Mutating a nanobody against a Pontibacter GOLD domain protein

The target was a GOLD domain-containing protein from Pontibacter, possibly a single domain of it. The site lay across several strands and nearby loops, and the binder was a nanobody, numbered here sequentially rather than by an antibody scheme.

Target sequence: MIRIFCLLALIALSTSSCSKEDSEPPAQERPAPTVRVEAPATAQLGETVSIEVYFQVNGGCGQFGSFDVSTTGKETTMRVVAKYKGTICTDDLPIRKATYTFRPTEAGTYTFRFRSTPQVGFIVTTIQVEAS

Starting nanobody: EVQLVESGGGLVKPGGSLRLSCAASGFTFSTYEMAWFRQAPGKEREFVSAIESDGYTWYADSVKGRFTISRDNAKNSLYLQMNSLRAEDTAVYYCAARPPYSDSPDDWYWGQGTLVTVSS

Predicted structure:
Amino acid sequence: MIRIFCLLALIALSTSSCSKEDSEPPAQERPAPTVRVEAPATAQLGETVSIEVYFQVNGGCGQFGSFDVSTTGKETTMRVVAKYKGTICTDDLPIRKATYTFRPTEAGTYTFRFRSTPQVGFIVTTIQVEAS
Amino acid sequence: EVQLVESGGGLVKPGGSLRLSCAASGFTFSTYEMAWFRQAPGKEREFVSAIESDGYTWYADSVKGRFTISRDNAKNSLYLQMNSLRAEDTAVYYCAARPPYSDSPDDWYWGQGTLVTVSS
């Protein structure tokens, strides 16, 4: 029913995808250990709060990808997921920075756990959120 | 009581493969971080690989691409598939378990170890 030329159109969609995939492989994603955080000790209810997260990547081609975040009540656990792209990379352990933001809707003590190396486990910090 | 029992160690030639197993009991296995460490004679214990409760994995650079960690929560078991083995992989391999959200390296529970020897 569908001609070879319709298959060429489907192959053109495939070759469009294949060309992009064939010319450059997808970036690899890996967890990156948090080595330090900077956060305020207190914040006001409804205030946007910024946490600076410092993480180590393996080689100069490692960059911030995303935060993988899990929150239950006032307990938040996260890890940095780094993206690695490129074929010529430095052979060092650079420290990168990313900002995590949130806006608390309840007063109280917020606990943040950042996945570090298996040797360290988690880096833990707390923020006291005060009602207006 | 936490118990971790390793098996699968032995003598293997360079380039060969071994599969280590760790049977766990005495805790809720699915919630714990699980890991493999190793200790060669005269050296400090070193990290090999870890797997989080949600399946996220970590590898030491020296084993990336050669070793694969896995867990089976239904069987309370941790595994390490070791391929392309080298003489420097010779060590006692330890299964380790840590409670969720630990912030201390002292929270690891340790198995007794299983010896892996890579030699011609």

The target's strands presented the basic residues R30, R79, R113 and R115 alongside P31, F122 and V124, while its loops supplied P33 and the stretch P118, Q119, V120 and G121. Each candidate was made from the best design so far, called the reference, and compared with it. All structures and outcomes described here were predicted by a model, and none was checked by experiment.

1. E33Q, in CDR1, ranked lower than the starting design, which remained the reference. The binder's E33 had formed a salt bridge with target R115. Glutamine has nearly the same shape but no charge, and with it the model could not place the nanobody reliably. That suggested the negative charge itself mattered here.

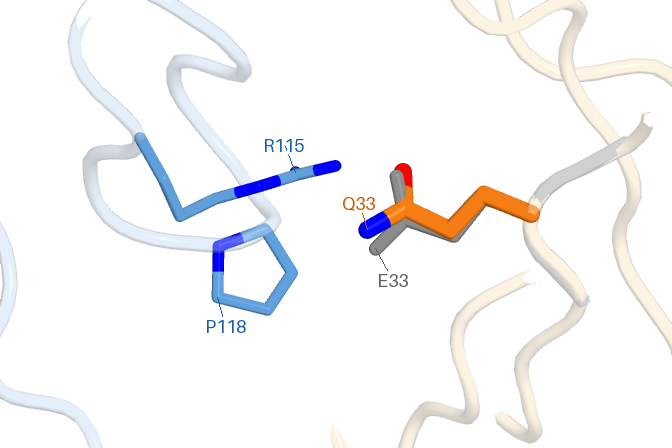
E33Q overlaid on the reference pose near target R115 and P118, with the old side chain gray, the new one orange and target residues blue. Dashes in these pictures mark polar contacts in a single prediction; only those that persist from model to model count as bonds in the text.

2. Y101S, S102G and D103N, all in CDR3, together came out far ahead in the prediction and became the reference. Binder Y101 had rested against target T77, R113 and F122, whereas serine only grazed R113. The main-chain hydrogen bond with target F122 passed from binder position 102 to N103, which also hydrogen-bonded to R113 and packed against V124, where the aspartate had made little contact. Binder P100 and G102 gained backbone hydrogen bonds to R113, while framework D61 lost its bond to target N58. Hydrogen bonding along the strands seemed to repay the lost aromatic packing, though no single mutation could be credited.

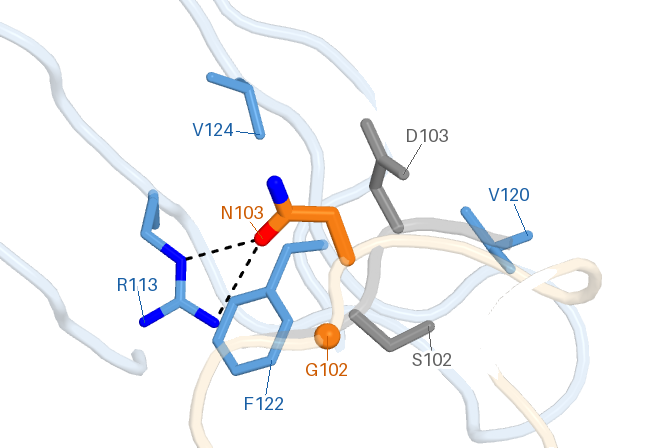
D103N and S102G with target R113, V120, F122 and V124.

3. S104N, in CDR3, underperformed in silico and was dropped. Serine and asparagine alike only brushed target V120, so the contacts did not explain the difference.

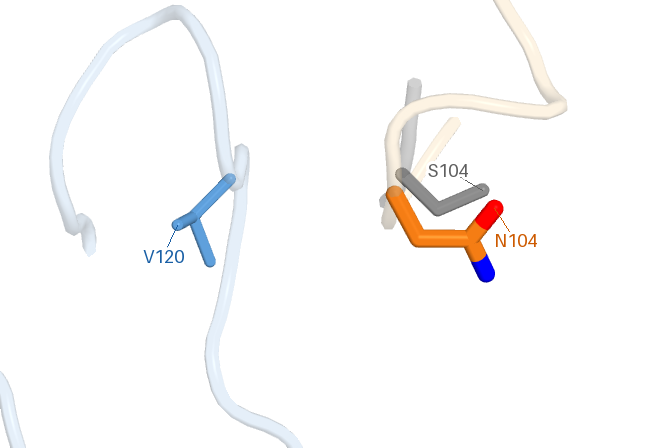
S104N beside target V120.

4. E52R and D54W in CDR2, with G102N in CDR3, made a candidate far less likely to bind, by the model. No dependable pose emerged. In the reference, binder E52 had formed salt bridges with target R79 and R115, D54 had paired with R79, and G102 had made a backbone bond to R113. Removing these acids and pointing an arginine at a basic patch was a plausible cause, although the glycine change could also have contributed.

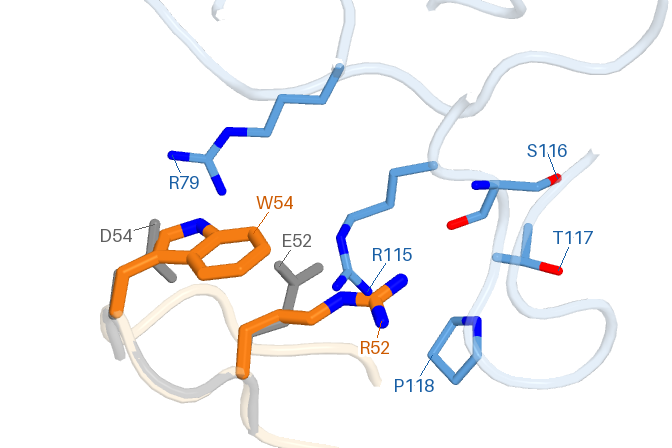
D54W and E52R overlaid on the reference pose, with target R79, R115 and P118.

5. R98N, in CDR3, ranked lower than the reference. The binder's arginine had reached the backbone of target P118 with a hydrogen bond, while asparagine merely skimmed target R115. The shorter side chain probably could not span the gap, and new packing between binder P105 and target Q119 did not compensate.

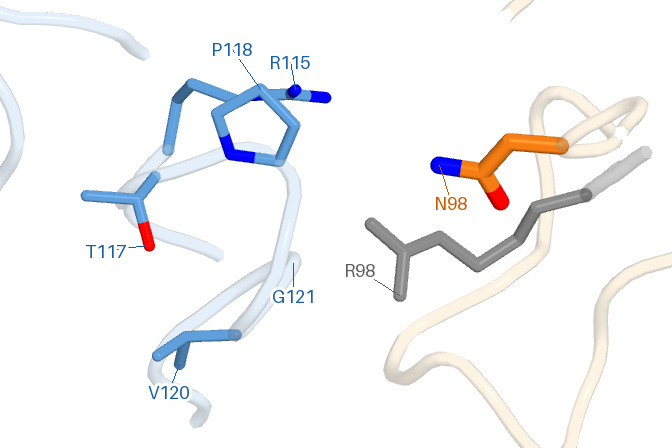
R98N with target R115, T117, P118, V120 and G121.

6. W58Y in CDR2, with R98K and G102S in CDR3, fell far behind in the prediction. Binder W58 had lain against target P33 and P118, R98 had bonded to the P118 backbone, and G102 to R113. A smaller ring might have covered the prolines less well, and serine might have restricted a turn that glycine allowed. The model found no trustworthy arrangement, however, and the mutations could not be judged separately.

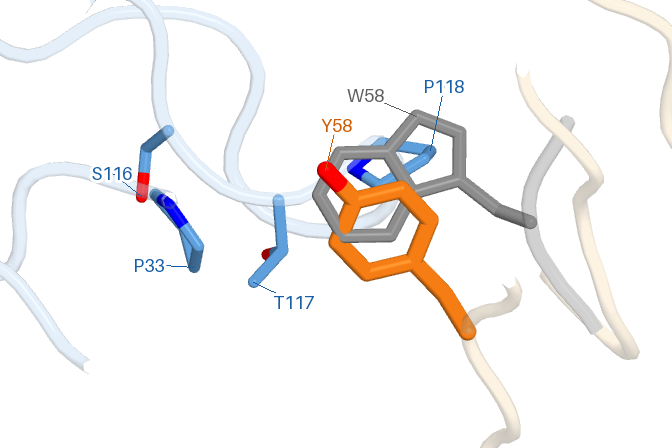
W58Y with target P33, S116, T117 and P118.

7. E33Q in CDR1, with S101Y and P105Q in CDR3, ranked far lower, and its placement was uncertain. The candidate gave up the charge that paired with target R115, restored a bulky ring near R113, and replaced the proline resting on V120. E33Q had already been harmful alone in the starting design, so it probably accounted for part of the loss.

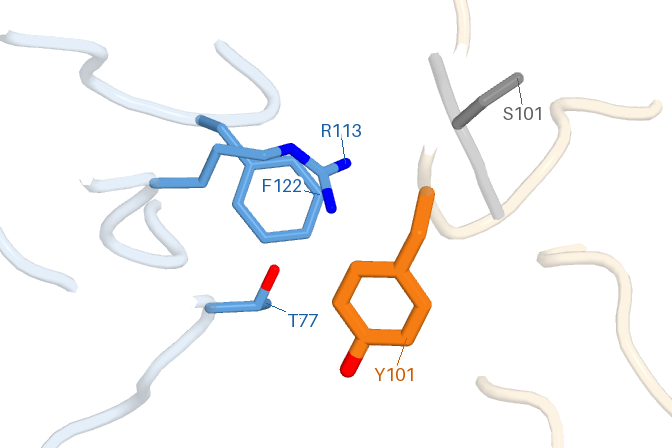
S101Y overlaid on the reference pose, with target T77, R113 and F122.

8. P100Q, in CDR3, underperformed by a wide margin in silico. The proline's backbone hydrogen bond to target R113 disappeared, leaving glutamine in glancing contact with R115 and F122. Binder N103 also lost its main-chain bond with F122, although Y56 gained packing on target R30. Because proline restricts the backbone, it may have been holding this part of the loop in register with the target strand.

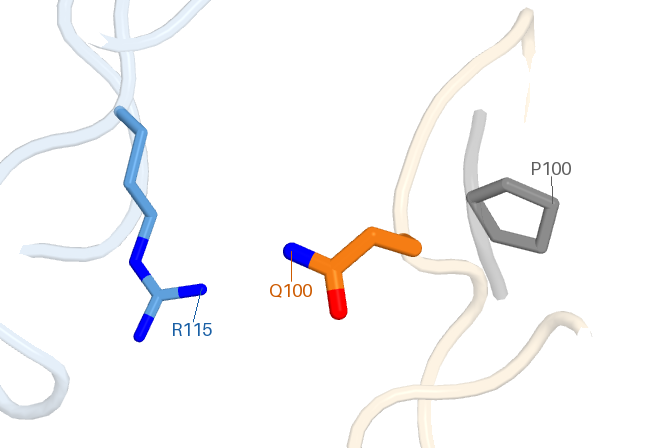
P100Q near target R115, with the reference binder overlaid on the candidate's pose.

9. P105W, in CDR3, ranked about level with the reference and was not kept. Proline had packed against target V120, whereas tryptophan touched Q119 and V120 only lightly. The position apparently had room for a large ring but offered it little to bury against.

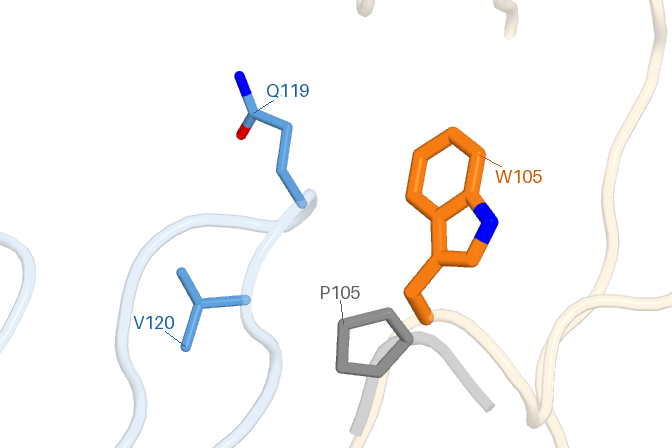
P105W with target Q119 and V120.

10. E52D, in CDR2, left the prediction essentially unchanged, and the reference kept its glutamate. The shorter acid held the salt bridge with target R79 but lost the one with R115. That link seemed dispensable, perhaps because binder E33 also paired with R115.

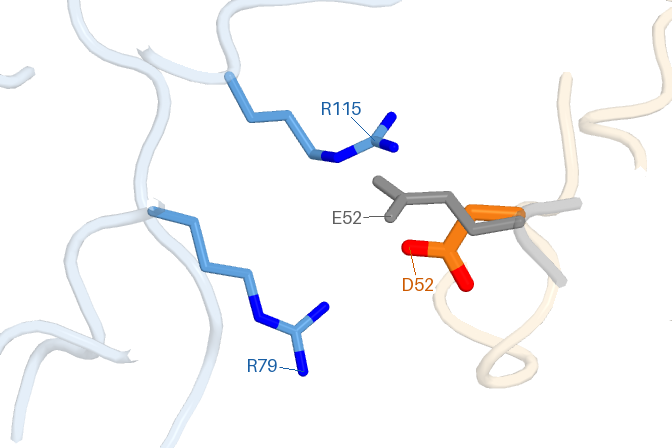
E52D with target R79 and R115.

11. With N103W, in CDR3, the nanobody was far less likely to bind, by the model. Tryptophan retained the main-chain bond with target F122 and packed against R113, F122 and V124. However, the asparagine's hydrogen bond to R113 vanished, as did the backbone bonds to it from binder P100 and G102. Bulk was evidently a poor substitute for the polar network around that arginine.

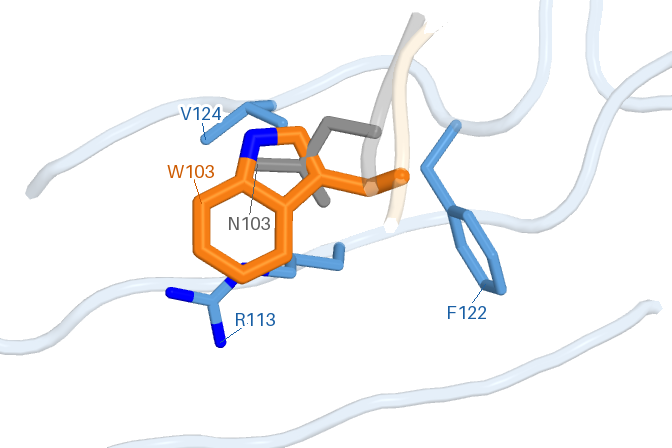
N103W with target R113, F122 and V124.

12. E33Y in CDR1, with N103V and P105S in CDR3, came out far behind, without a credible pose. The mutations removed the acid facing target R115, the amide that bonded to R113 and the ring lying on V120. The result fitted the earlier losses at binder positions 33 and 103, though it isolated neither.

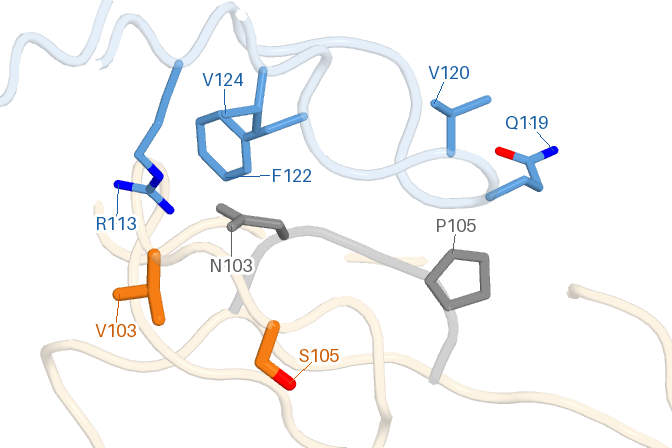
N103V and P105S overlaid on the reference pose, with target R113, Q119, V120, F122 and V124.

13. R98K alone outperformed the reference in silico and was carried forward. Lysine preserved the CDR3 hydrogen bond to the backbone of target P118. Nearby, binder framework residue F37 gained packing on target Q119, and W108 on Q119 and V120, while D54 lost its salt bridge with R79 and W58 its contact with P33. The slimmer lysine may have let the target loop settle closer while keeping the reach that asparagine lacked. This also suggested that candidate 6 had suffered from its other mutations, or from the combination.

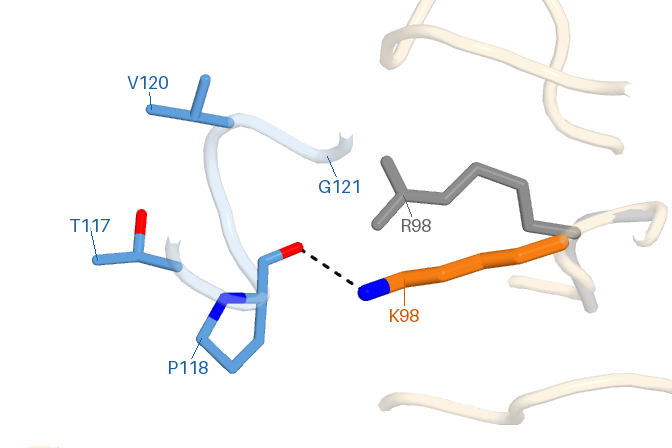
R98K with target T117, P118, V120 and G121.

14. S104G, in CDR3, ranked far lower than the new reference. Either residue made only marginal contact with target V120, but the interface shifted elsewhere. Binder K98 lost its bond to P118, and F37 and W108 came off Q119, while the contacts of D54 with R79 and W58 with P33 returned. Since asparagine had also done worse here, serine probably helped to shape CDR3 in a way that neither replacement reproduced.

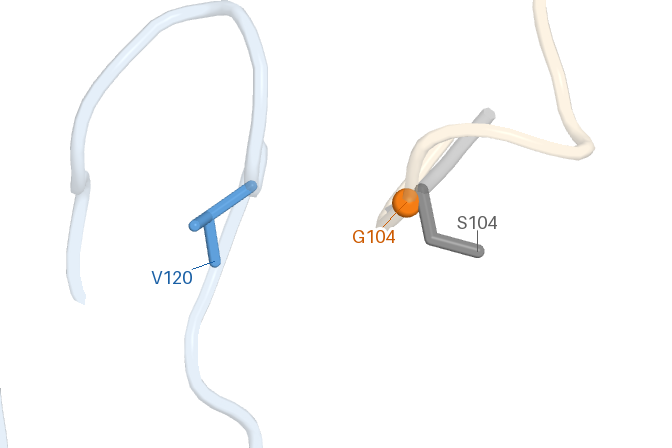
S104G beside target V120.

15. E52D, Y56M and W58V, all in CDR2, underperformed heavily in silico, and the model settled on no clear pose. Binder Y56 had covered target P31, and W58 both P31 and P118. Aromatic faces pack well against proline rings, and E52D alone had been neutral in the previous reference, so losing the aromatics was the likelier cause.

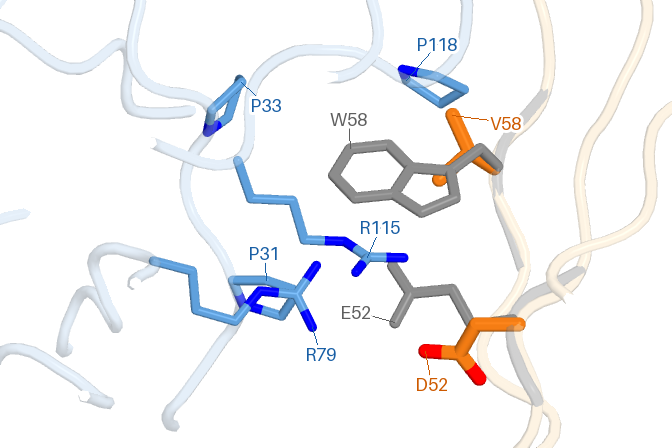
W58V and E52D overlaid on the reference pose, with target P31, P33, R79, R115 and P118.

16. E52A in CDR2, with P100A and N103H in CDR3, left the nanobody far less likely to bind, by the model. Alanine at binder position 52 could not pair with target R79 or R115, and the other mutations altered residues that had bonded to R113 and, for N103, to F122. With no reliable structure, the loss could not be apportioned.

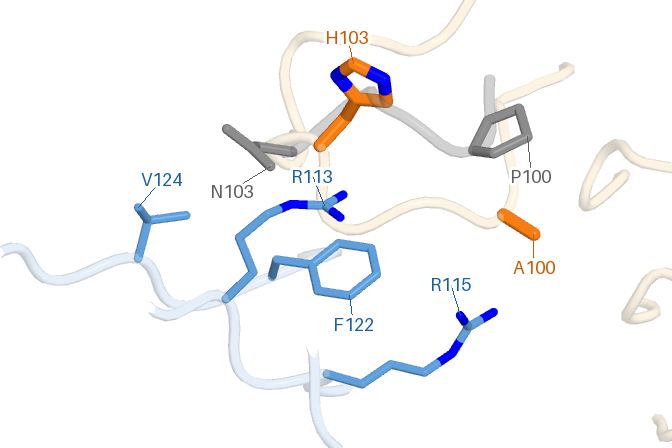
N103H and P100A overlaid on the reference pose, with target R113, R115, F122 and V124.

17. Y56L in CDR2, with N103D and W108D in CDR3, came out far behind in the prediction and could not be placed with confidence. The binder lost the aromatic rings that had lain on target P31 and on Q119 and V120. Aspartate at position 103 might have seemed suited to target R113, but its side chain could not donate a hydrogen bond, and target E75 lay nearby. Any of these changes could have contributed.

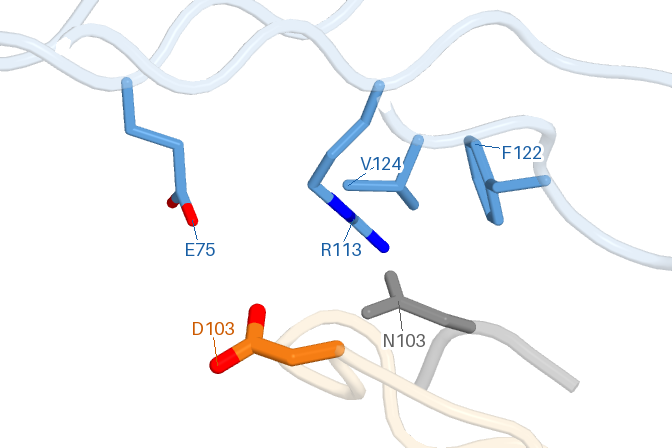
N103D overlaid on the reference pose, with target E75, R113, F122 and V124.

The best design overall was candidate 13, carrying R98K, Y101S, S102G and D103N. It ranked far higher than the starting nanobody, and its interface was predicted with confidence.

Final nanobody: EVQLVESGGGLVKPGGSLRLSCAASGFTFSTYEMAWFRQAPGKEREFVSAIESDGYTWYADSVKGRFTISRDNAKNSLYLQMNSLRAEDTAVYYCAAKPPSGNSPDDWYWGQGTLVTVSS

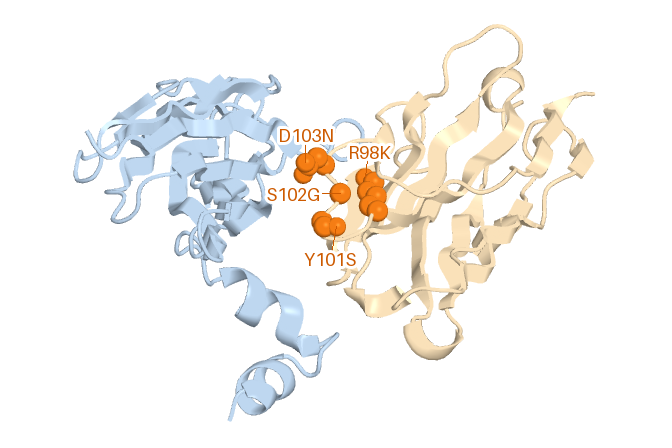
The whole final complex, with the target pale blue, the binder pale orange and side chains that differ from the start as orange spheres.

The predictions favored a binder that met the target's arginines with acids and hydrogen bonds. That meant a negative charge at binder position 33 for target R115, and an acid at 52 for R79, where glutamate and aspartate did about equally well. Target R113 was best served by a compact CDR3 stretch of P100, S101, G102 and N103, with the asparagine also pairing along the F122 backbone and resting on V124.

Around the target's P118 loop, the predictions favored a long hydrogen-bond donor at binder position 98, with lysine ahead of arginine and arginine ahead of asparagine. Binder F37, F47, A50 and W108 packed against that loop, while Y56 and W58 covered the target's prolines, although none of these was tested alone. Serine was preferred at 104 despite its slight contact, and 105 tolerated tryptophan without benefit. The changes to avoid, by the model, were neutralizing E33, putting a bulky ring at 103, and replacing P100 or S104. Less certainly, because they were tried only in combination, the same applied to stripping CDR2 of its acids or aromatics.